The target is a CarboxypepD_reg-like domain-containing protein from Bacteroidota.

Target sequence: MWEISMDIIDLSKKSISGKIFNSKTKEPLINAKLTLSVEQNGSTKKIALISNENGIYQAELNGKLKKIEVEYIAYRNLKIDVEKL

Starting antibody Fv (chains H: and L:, each numbered sequentially; target residues have no prefix): VH: EVQLQQSGPELVKPGASVKISCKTSGYTLNVPYSYWVKQSLGKSLEWIGGNPTYTGTATYKQFFKGKATLTVDKSSSTAYMELRSLTSEDSAVYYCARYAFSPASNMFFWGQGTSVTVSS VL: DIVMTQSQKFMSTSVGDRVSVTCKSSQNVDTNVAWYQQKPGQSPKALIYSASTRFSGVPDHFTGSGSGTDFTLTISNVQSADLAEYFCQQTSDRVLTFGGGTKLEIK

Predicted complex (target, then binder):
């Protein structure tokens, strides 16, 4: 069973970074797509980014991070509700 | 732009093997996933197998295990599929495909297809 | 493996009509569904990814919808050039299965 795992290495008001990898093999997932749902002034905005050749992602935030979705071809989507962390 | 060029048509005898190539050209985008599809005349698309272009192990649909072998030469951006022990049931057009995620829009590319004809 | 079922193998419609091609997965695939168009004698052409997002350059009379197990490709204001076979594909599992296809004929 191939599943996406995500490490959040740094999370602040202004940014998030970390690594995307295969849950079983621990191999980095290159070109995984992350969609961040960010709340600002009652509105939800989505920020899209991809992991690099080492499975590392980094994004600047302009509000409160609510949800993270991670997609990789041939894998089930990973969905994270930031409030439950 | 990423372009997929497949090797030309193959006419072969039963029992032979063929190796089909699929090359990306143009500027280098990280195109992380490749897969292959079989389409017999007048029939549906069958997924054969695929793998991450840079890392990871190929996955095959069960029917194609032992029939198809997928490899990648990263230095030339060329993917290969070898079909062994060919029979008339293997006569088909074979497509390669590549998929990449992008923040604005995802990208998907088909090759032009390679016809394989197995004749007695 | 996840089975993708297109229950109608053949559909007939007229220029100017709206037609819907359906696809059902045997398991939840979230929105990880793509749609392809294949005209006679040609390679497939990608239309939709993530269930509802058009690939660049795809005309907006193609609309994808659905999530979970039930997915629809809608073709509005059908044109004669839309004569083709349409396939769905799930991209959520290691074996990326296609639907059996739906052939659209224009009266």
């Amino acid at each position: 069973m191939w599943e996406i795992s995500m490490d959040i290495i740094d999370l602040s008001k202004k940014s998030i970074s970390g690594k995307i990898f295969n849950s079983k093999t621990k191999e980095p997932l290159i070109n995984a797509k992350l969609t961040l749902s960010v709340e600002q002034n009652g509105s939800t905005k989505k920020i899209a980014l991809i992991s690099n050749e080492n499975g590392i992602y980094q994004a600047e935030l302009n509000g409160k991070l609510k949800k993270i979705e991670v997609e990789y071809i041939a894998y089930r989507n990973l969905k994270i509700d930031v409030e439950k962390l | 732009e990423v372009q997929l060029q497949q090797s030309g048509p193959e006419l072969v005898k039963p029992g032979a093997s063929v190796k089909i190539s699929c090359k990306t050209s143009g500027y280098t985008l990280n195109v992380p996933y490749s897969y292959w599809v079989k389409q017999s005349l007048g029939k549906s698309l069958e997924w054969i197998g695929g793998n991450p272009t840079y890392t990871g192990t190929a996955t095959y649909k069960q029917f194609f295990k032992g029939k198809a072998t997928l490899t990648v030469d990263k230095s030339s951006s060329t993917a290969y599929m070898e079909l062994r022990s060919l029979t008339s049931e293997d006569s088909a057009v074979y497509y390669c495909a590549r998929y990449a995620f992008s923040p604005a829009s995802n990208m998907f590319f088909w090759g032009q297809g390679t016809s394989v004809t197995v004749s007695s | 493996d996840i089975v993708m079922t297109q229950s109608q193998k053949f559909m007939s419609t007229s220029v100017g009509d709206r037609v819907s091609v359906t696809c059902k997965s045997s398991q939840n695939v979230d929105t990880n569904v793509a749609w392809y168009q294949q005209k006679p004698g040609q390679s497939p052409k990608a239309l939709i990814y993530s269930a509802s997002t058009r690939f660049s350059g795809v005309p907006d009379h193609f609309t994808g919808s659905g999530s979970g197990t039930d997915f629809t490709l809608t073709i509005s204001n059908v044109q004669s050039a839309d004569l083709a076979e349409y396939f769905c594909q799930q991209t959520s599992d290691r074996v990326l299965t296609f639907g059996g296809g739906t052939k659209l004929e224009i009266k």

All structures, and all verdicts on whether a change helps binding, are computed rather than measured.

## Step 1: H:T57R

Q: H:T57, in CDR-H2, has no consistent contact with the target. What does H:T57R do?

A: Predicted binding is essentially unchanged, and the starting antibody remains the working design. The arginine forms a salt bridge with E27, but the cost of desolvating the charges and ordering a long side chain may cancel the benefit.

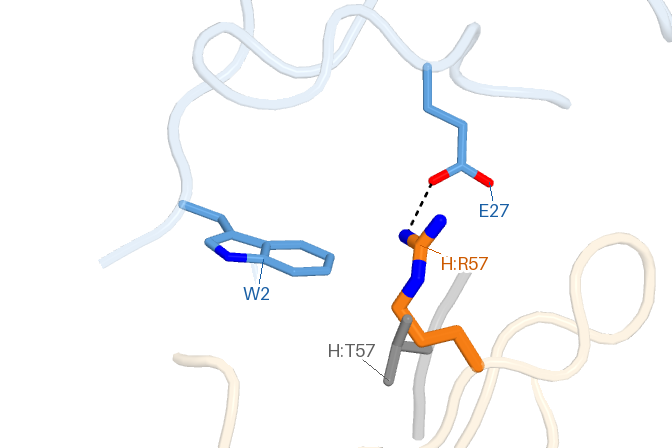
H:T57R near target W2 and E27, with the old side chain gray, the new one orange and target residues blue. Only one of the repeated predictions is pictured each time, with dashes for its possible hydrogen bonds; the text counts only contacts that most of the models share.

## Step 2: CDR-H3 and CDR-L3

Q: H:Y99 and L:T91 rest against I73. The backbones of L:T91 and L:S92 hydrogen-bond to those of A74 and R76, respectively, and L:D93 grazes A74. What follows from H:Y99L, L:T91I, L:S92Y and L:D93E together?

A: The variant scores far below the working design and is dropped. It cannot be placed reliably on the target. Bulkier side chains may disturb the close backbone pairing of CDR-L3, but no single change can be blamed.

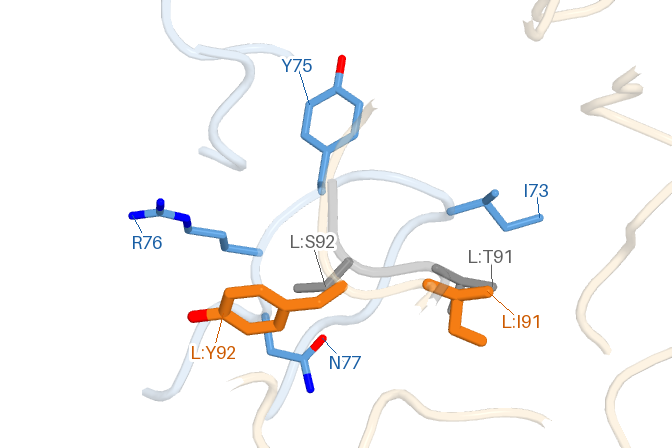
L:S92Y and L:T91I with target I73, Y75, R76 and N77.

## Step 3: H:N30L

Q: H:N30, in CDR-H1, makes no lasting contact. How does H:N30L fare?

A: Predicted affinity stays about level, so the change is not kept. Leucine finds no steady partner either, and so presumably has little target surface to bury.

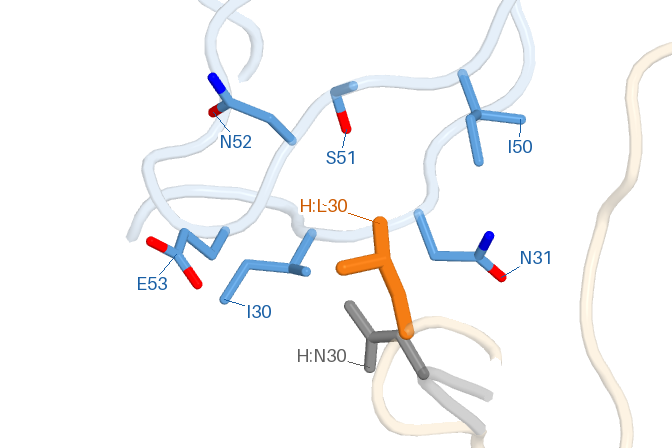
H:N30L with target I30, N31, I50, S51, N52 and E53.

## Step 4: H:P103G

Q: H:P103, in CDR-H3, lies against the strand residues A48, L49 and I50. What is the effect of H:P103G?

A: Predicted binding is reduced, and proline stays. Glycine only brushes I50, while H:F101 loses its backbone hydrogen bond to N31 and its packing against E71 and Y72. The proline ring probably both covers a nonpolar patch and stiffens the loop that positions H:F101.

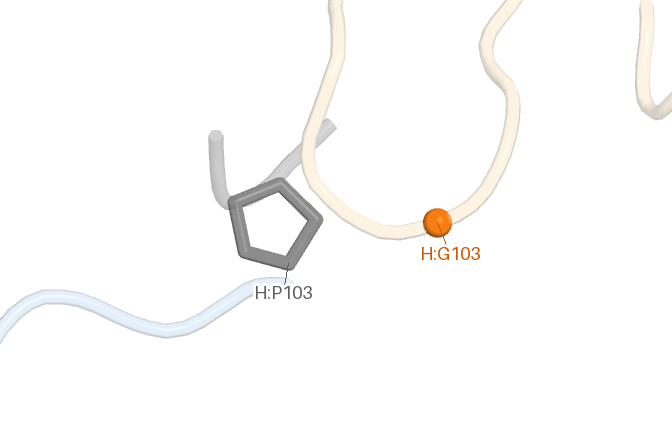
H:P103G, with the old binder laid onto the new pose and no target residue close enough to be drawn.

## Step 5: L:S92A

Q: L:S92, in CDR-L3, shares a backbone hydrogen bond with R76. What happens with L:S92A?

A: The modelled interface improves, and this becomes the working design. Alanine keeps the backbone bond and also nestles against R76, suggesting that a methyl group suits this spot better than a hydroxyl. Elsewhere, H:T57 gains a hydrogen bond to E27 and L:N32 one to the Y75 backbone, while L:Q27 loses its bond to R76 and L:L96 its contact with I73.

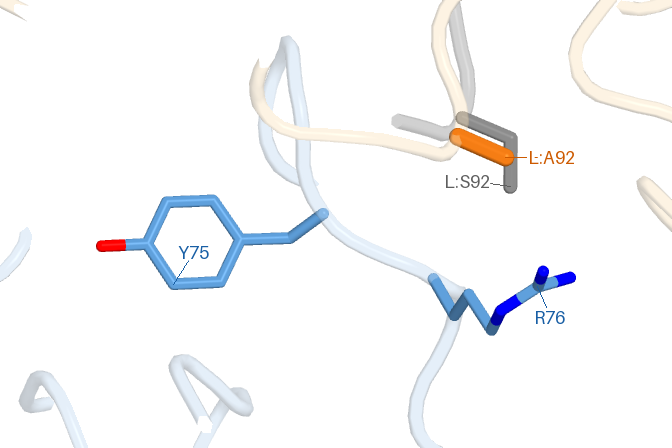
L:S92A with target Y75 and R76.

## Step 6: Four loops

Q: H:F101 sits among N31, K33, E71, Y72 and I73, with a backbone hydrogen bond to N31. H:Y33 contacts I73, L:S50 hydrogen-bonds to E71, and L:L96 touches A74. What comes of H:Y33M, H:F101G, L:S50L and L:L96Y?

A: The result is a large predicted loss, and the set is discarded. No dependable binding geometry emerges. Removing the well-surrounded H:F101 ring is a plausible cause, although the other changes could contribute.

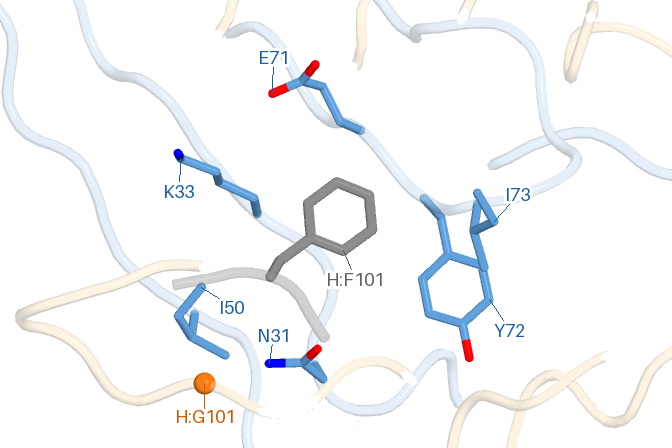
H:F101G, laid onto the earlier design's pose, with target N31, K33, I50, E71, Y72 and I73.

## Step 7: CDR-H2, CDR-H3 and CDR-L3

Q: H:Y54 leans on I30, H:T57 bonds to E27, H:F101 fills its site beside Y72 and I73, and L:A92 adjoins R76. How do H:Y54W, H:T57Q, H:F101T and L:A92K fare together?

A: Predicted affinity decreases sharply, so none is kept. The antibody's placement is again uncertain. Threonine may be too small to replace the ring, and lysine would bring positive charge near R76, but these effects cannot be separated.

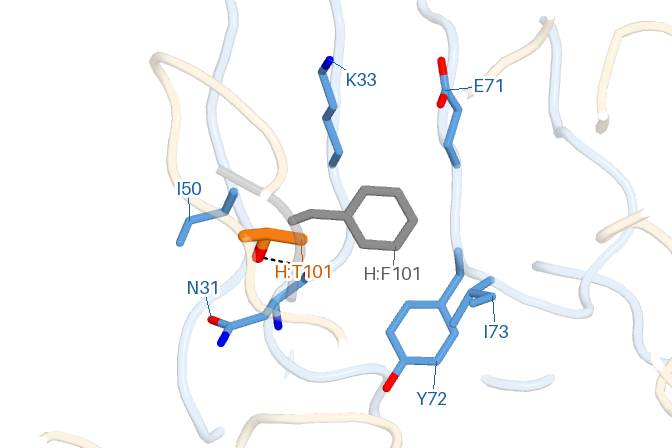
H:F101T with target N31, K33, I50, E71, Y72 and I73.

## Step 8: H:N106Y

Q: H:N106, in CDR-H3, hydrogen-bonds to K33. What does H:N106Y do?

A: It scores below the working design and is set aside. Tyrosine lies against K33 without the hydrogen bond. H:F101 loses its packing with N31 and E71, and H:T57 its bond to E27, although the L:Q27–R76 and L:L96–I73 contacts return. A compact polar side chain seems to suit this lysine better than a ring that may crowd H:F101.

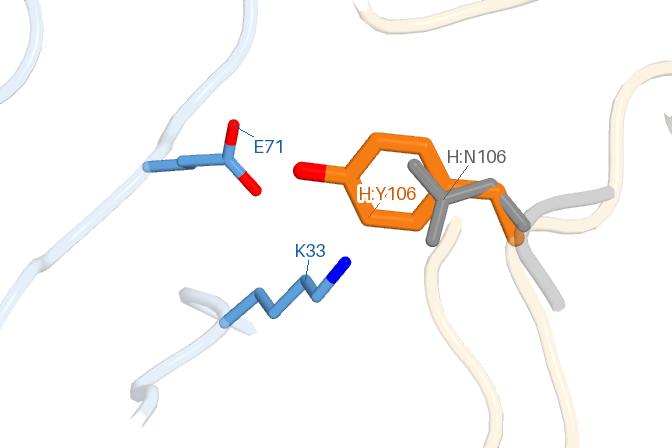
H:N106Y with target K33 and E71.

## Step 9: CDR-H2 and CDR-L3

Q: H:P52 skims Y72, H:Y54 contacts I30, L:A92 touches and bonds to R76, and L:R94 rests on W2. What results from H:P52H, H:Y54N, L:A92S and L:R94A?

A: The modelled interface deteriorates, and the working design stands. H:H52 meets Y72 and bonds to the I73 backbone, H:N54 still touches I30, and L:A94 keeps W2 while adding a backbone bond to A74. However, serine gives up the packing against R76, and the H:T57–E27 and L:N32–Y75 bonds vanish. Reversing step 5 probably accounts for part of the loss.

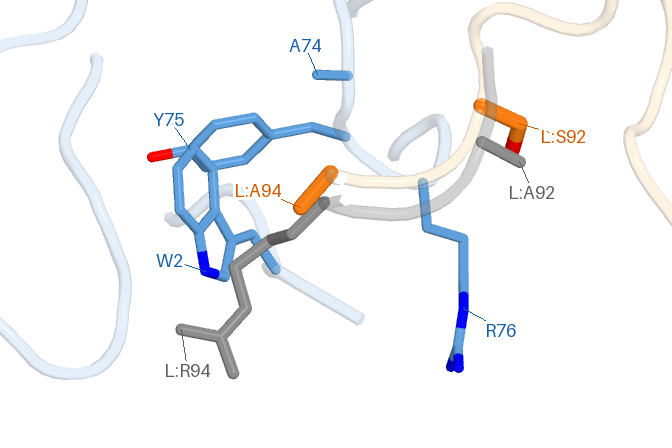
L:A92S and L:R94A with target W2, A74, Y75 and R76.

## Step 10: H:F101Y

Q: H:F101 contacts N31, K33, E71, Y72 and I73. What is the effect of adding a hydroxyl through H:F101Y?

A: Predicted affinity increases, and tyrosine joins the working design. The ring stays against K33, E71 and Y72 and now hydrogen-bonds to the I73 backbone, though the N31 contacts drop out of this model. L:L96 regains I73, while L:N32 loses its bond to Y75. The likely advantage is a polar anchor added to a ring that already fits.

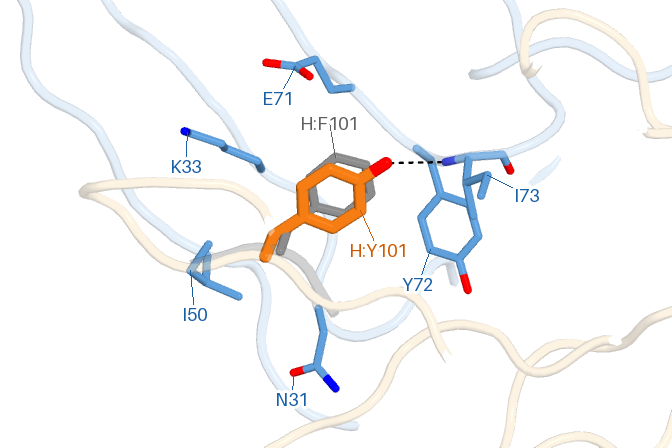
H:F101Y with target N31, K33, I50, E71, Y72 and I73.

## Step 11: Both CDR3 loops

Q: H:S102 has a backbone hydrogen bond to K33, and H:F108 has no regular target contact. L:A92 holds R76, and L:D93 is just within reach of A74. What follows from H:S102A, H:F108E, L:A92G and L:D93N?

A: Predicted binding is reduced, and the changes are left behind. H:A102 retains the K33 bond and H:N30 gains a backbone bond to N31, but L:G92 loses both its bond and its packing with R76. L:N93 makes only glancing contacts, and H:E108 no steady ones. Glycine may loosen CDR-L3, or losing H:F108 may unsettle the antibody itself.

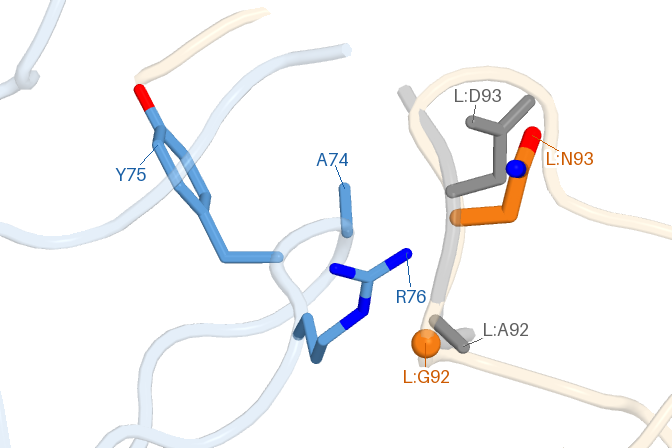
L:A92G and L:D93N with target A74, Y75 and R76.

## Step 12: CDR-H2, CDR-L1 and CDR-L3

Q: H:Y54 contacts I30, and H:T57 bonds to E27. L:N32 only grazes Y75, R76 and N77, as L:D93 does A74. How do H:Y54H, H:T57R, L:N32Q and L:D93L fare?

A: They bring a predicted gain, and all four enter the working design. L:Q32 hydrogen-bonds to N77 and to the backbones of Y75 and N77, and fits against R76 and N77. L:L93 lies along R76, where L:A92 gives up its packing while gaining a backbone bond to Y75. An L:D30–K79 salt bridge and an H:T59–W2 contact also form. H:H54 keeps I30, and H:R57 leaves E27 and merely brushes W2. Glutamine's longer reach and leucine's nonpolar surface are plausible reasons, but neither is tested alone.

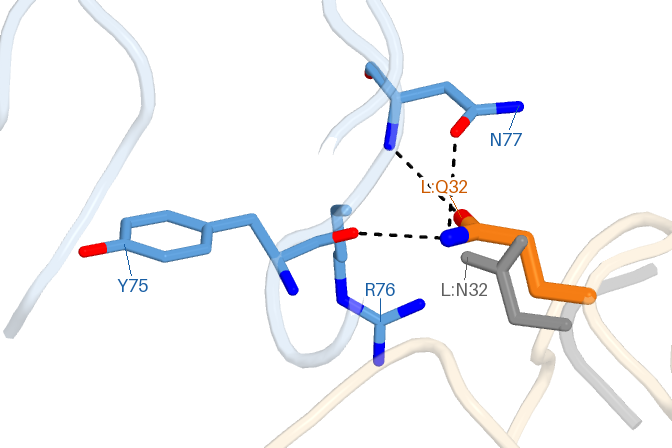
L:N32Q with target Y75, R76 and N77.

## Step 13: CDR-H1 and the light-chain loops

Q: H:V31 touches I30, L:Q32 bonds to Y75 and N77, L:S50 skims E71, and L:R94 contacts W2. What comes of H:V31L, L:Q32N, L:S50T and L:R94K?

A: Predicted affinity falls steeply, and the set is rejected. L:N32 loses glutamine's hydrogen bonds, H:L31 leaves I30, and the L:D30–K79 salt bridge breaks. L:T50 still only skims E71, while L:K94 keeps W2 and adds a backbone bond to A74. Asparagine appears too short here, consistent with step 12, though the other changes may share the blame.

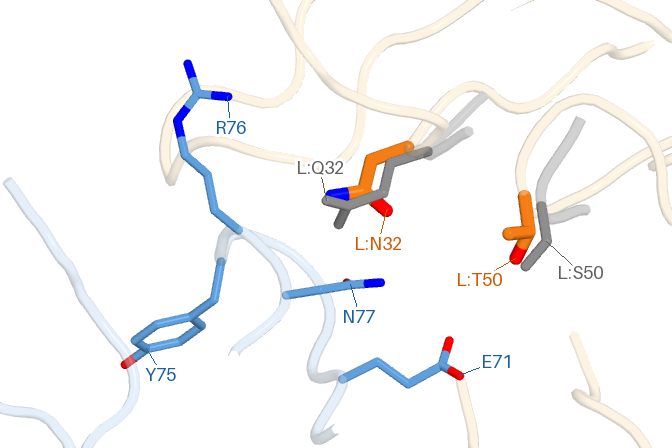
L:Q32N and L:S50T with target E71, Y75, R76 and N77.

## Step 14: H:S102T

Q: H:S102 bonds to K33 through its backbone. What does H:S102T do?

A: The variant scores about level with the working design, so serine stays. Threonine makes the same bond, as alanine did in step 11, suggesting that the backbone matters more here than the choice of small side chain.

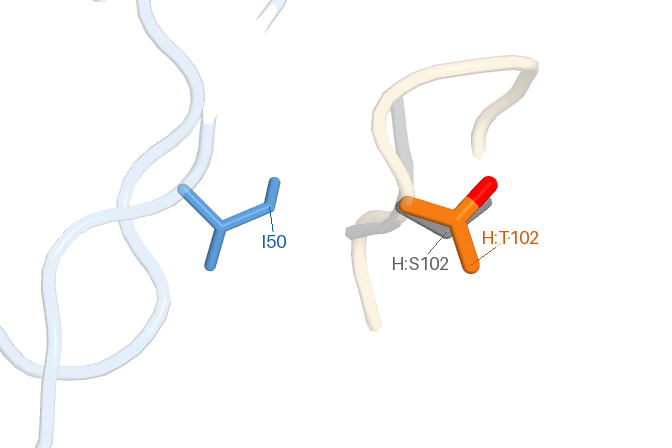
H:S102T with target I50.

## Step 15: L:D30R

Q: L:D30, in CDR-L1, forms a salt bridge with K79. What happens with L:D30R?

A: The modelled interface deteriorates badly, and aspartate is retained. Arginine bonds to the N77 backbone and lies against R76, but this brings like charges together and forfeits the salt bridge. The L:L93–R76 and H:T55–E27 contacts also disappear. Reversing the charge beside this basic patch is the likely cause.

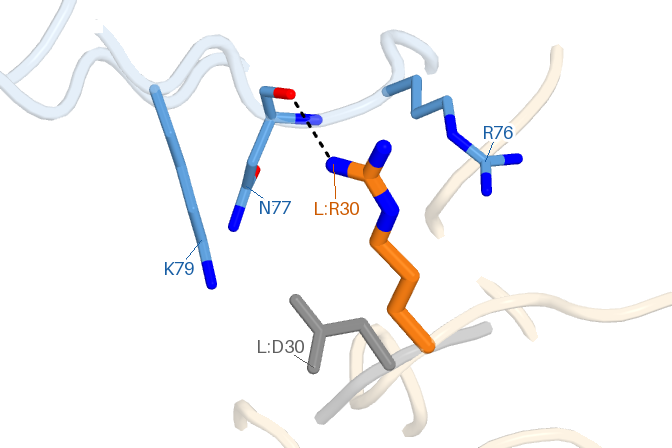
L:D30R with target R76, N77 and K79.

## What the predictions favor

The best design comes from step 12 and carries H:Y54H, H:T57R, H:F101Y, L:N32Q, L:S92A and L:D93L. It scores far above the start, and its interface is predicted with confidence.

Final sequence: VH: EVQLQQSGPELVKPGASVKISCKTSGYTLNVPYSYWVKQSLGKSLEWIGGNPTHTGRATYKQFFKGKATLTVDKSSSTAYMELRSLTSEDSAVYYCARYAYSPASNMFFWGQGTSVTVSS VL: DIVMTQSQKFMSTSVGDRVSVTCKSSQNVDTQVAWYQQKPGQSPKALIYSASTRFSGVPDHFTGSGSGTDFTLTISNVQSADLAEYFCQQTALRVLTFGGGTKLEIK

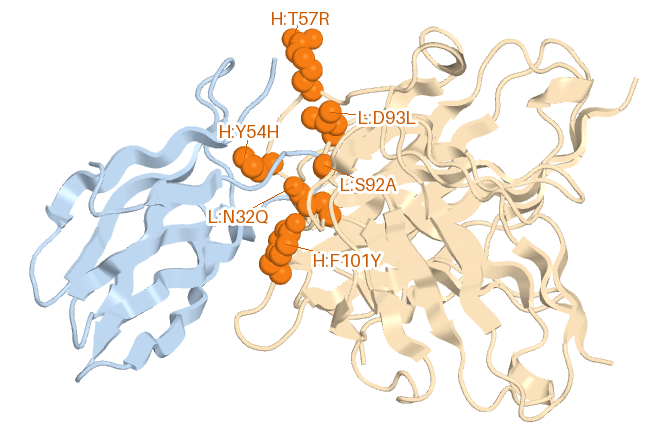
The whole final complex, with the target pale blue, the binder pale orange and side chains that differ from the start as orange spheres.

On the heavy chain, the predictions favor an aromatic ring at H:101 among N31, K33, E71, Y72 and I73, preferably tyrosine, which can bond to the I73 backbone. They also favor a rigid proline at H:103 against A48 and I50, and a compact hydrogen-bonding partner for K33 at H:106. H:Y33, H:Y99, L:T91 and L:L96 surround I73, although none is varied alone.

On the light chain, the modelled interface rests on backbone pairing between L:91–92 and A74–R76, with alanine preferred to serine at L:92. An acidic L:30 suits K79. Glutamine at L:32 reaching Y75 and N77, and leucine at L:93 along R76, are also favored, on evidence from grouped changes.

The predictions argue against positive charge at L:30, glycine at H:103 and tyrosine at H:106, and less conclusively against losing the H:101 ring or placing glycine or bulky residues at L:92. Single changes at H:30, H:57 and H:102 make little predicted difference, even when one adds a salt bridge.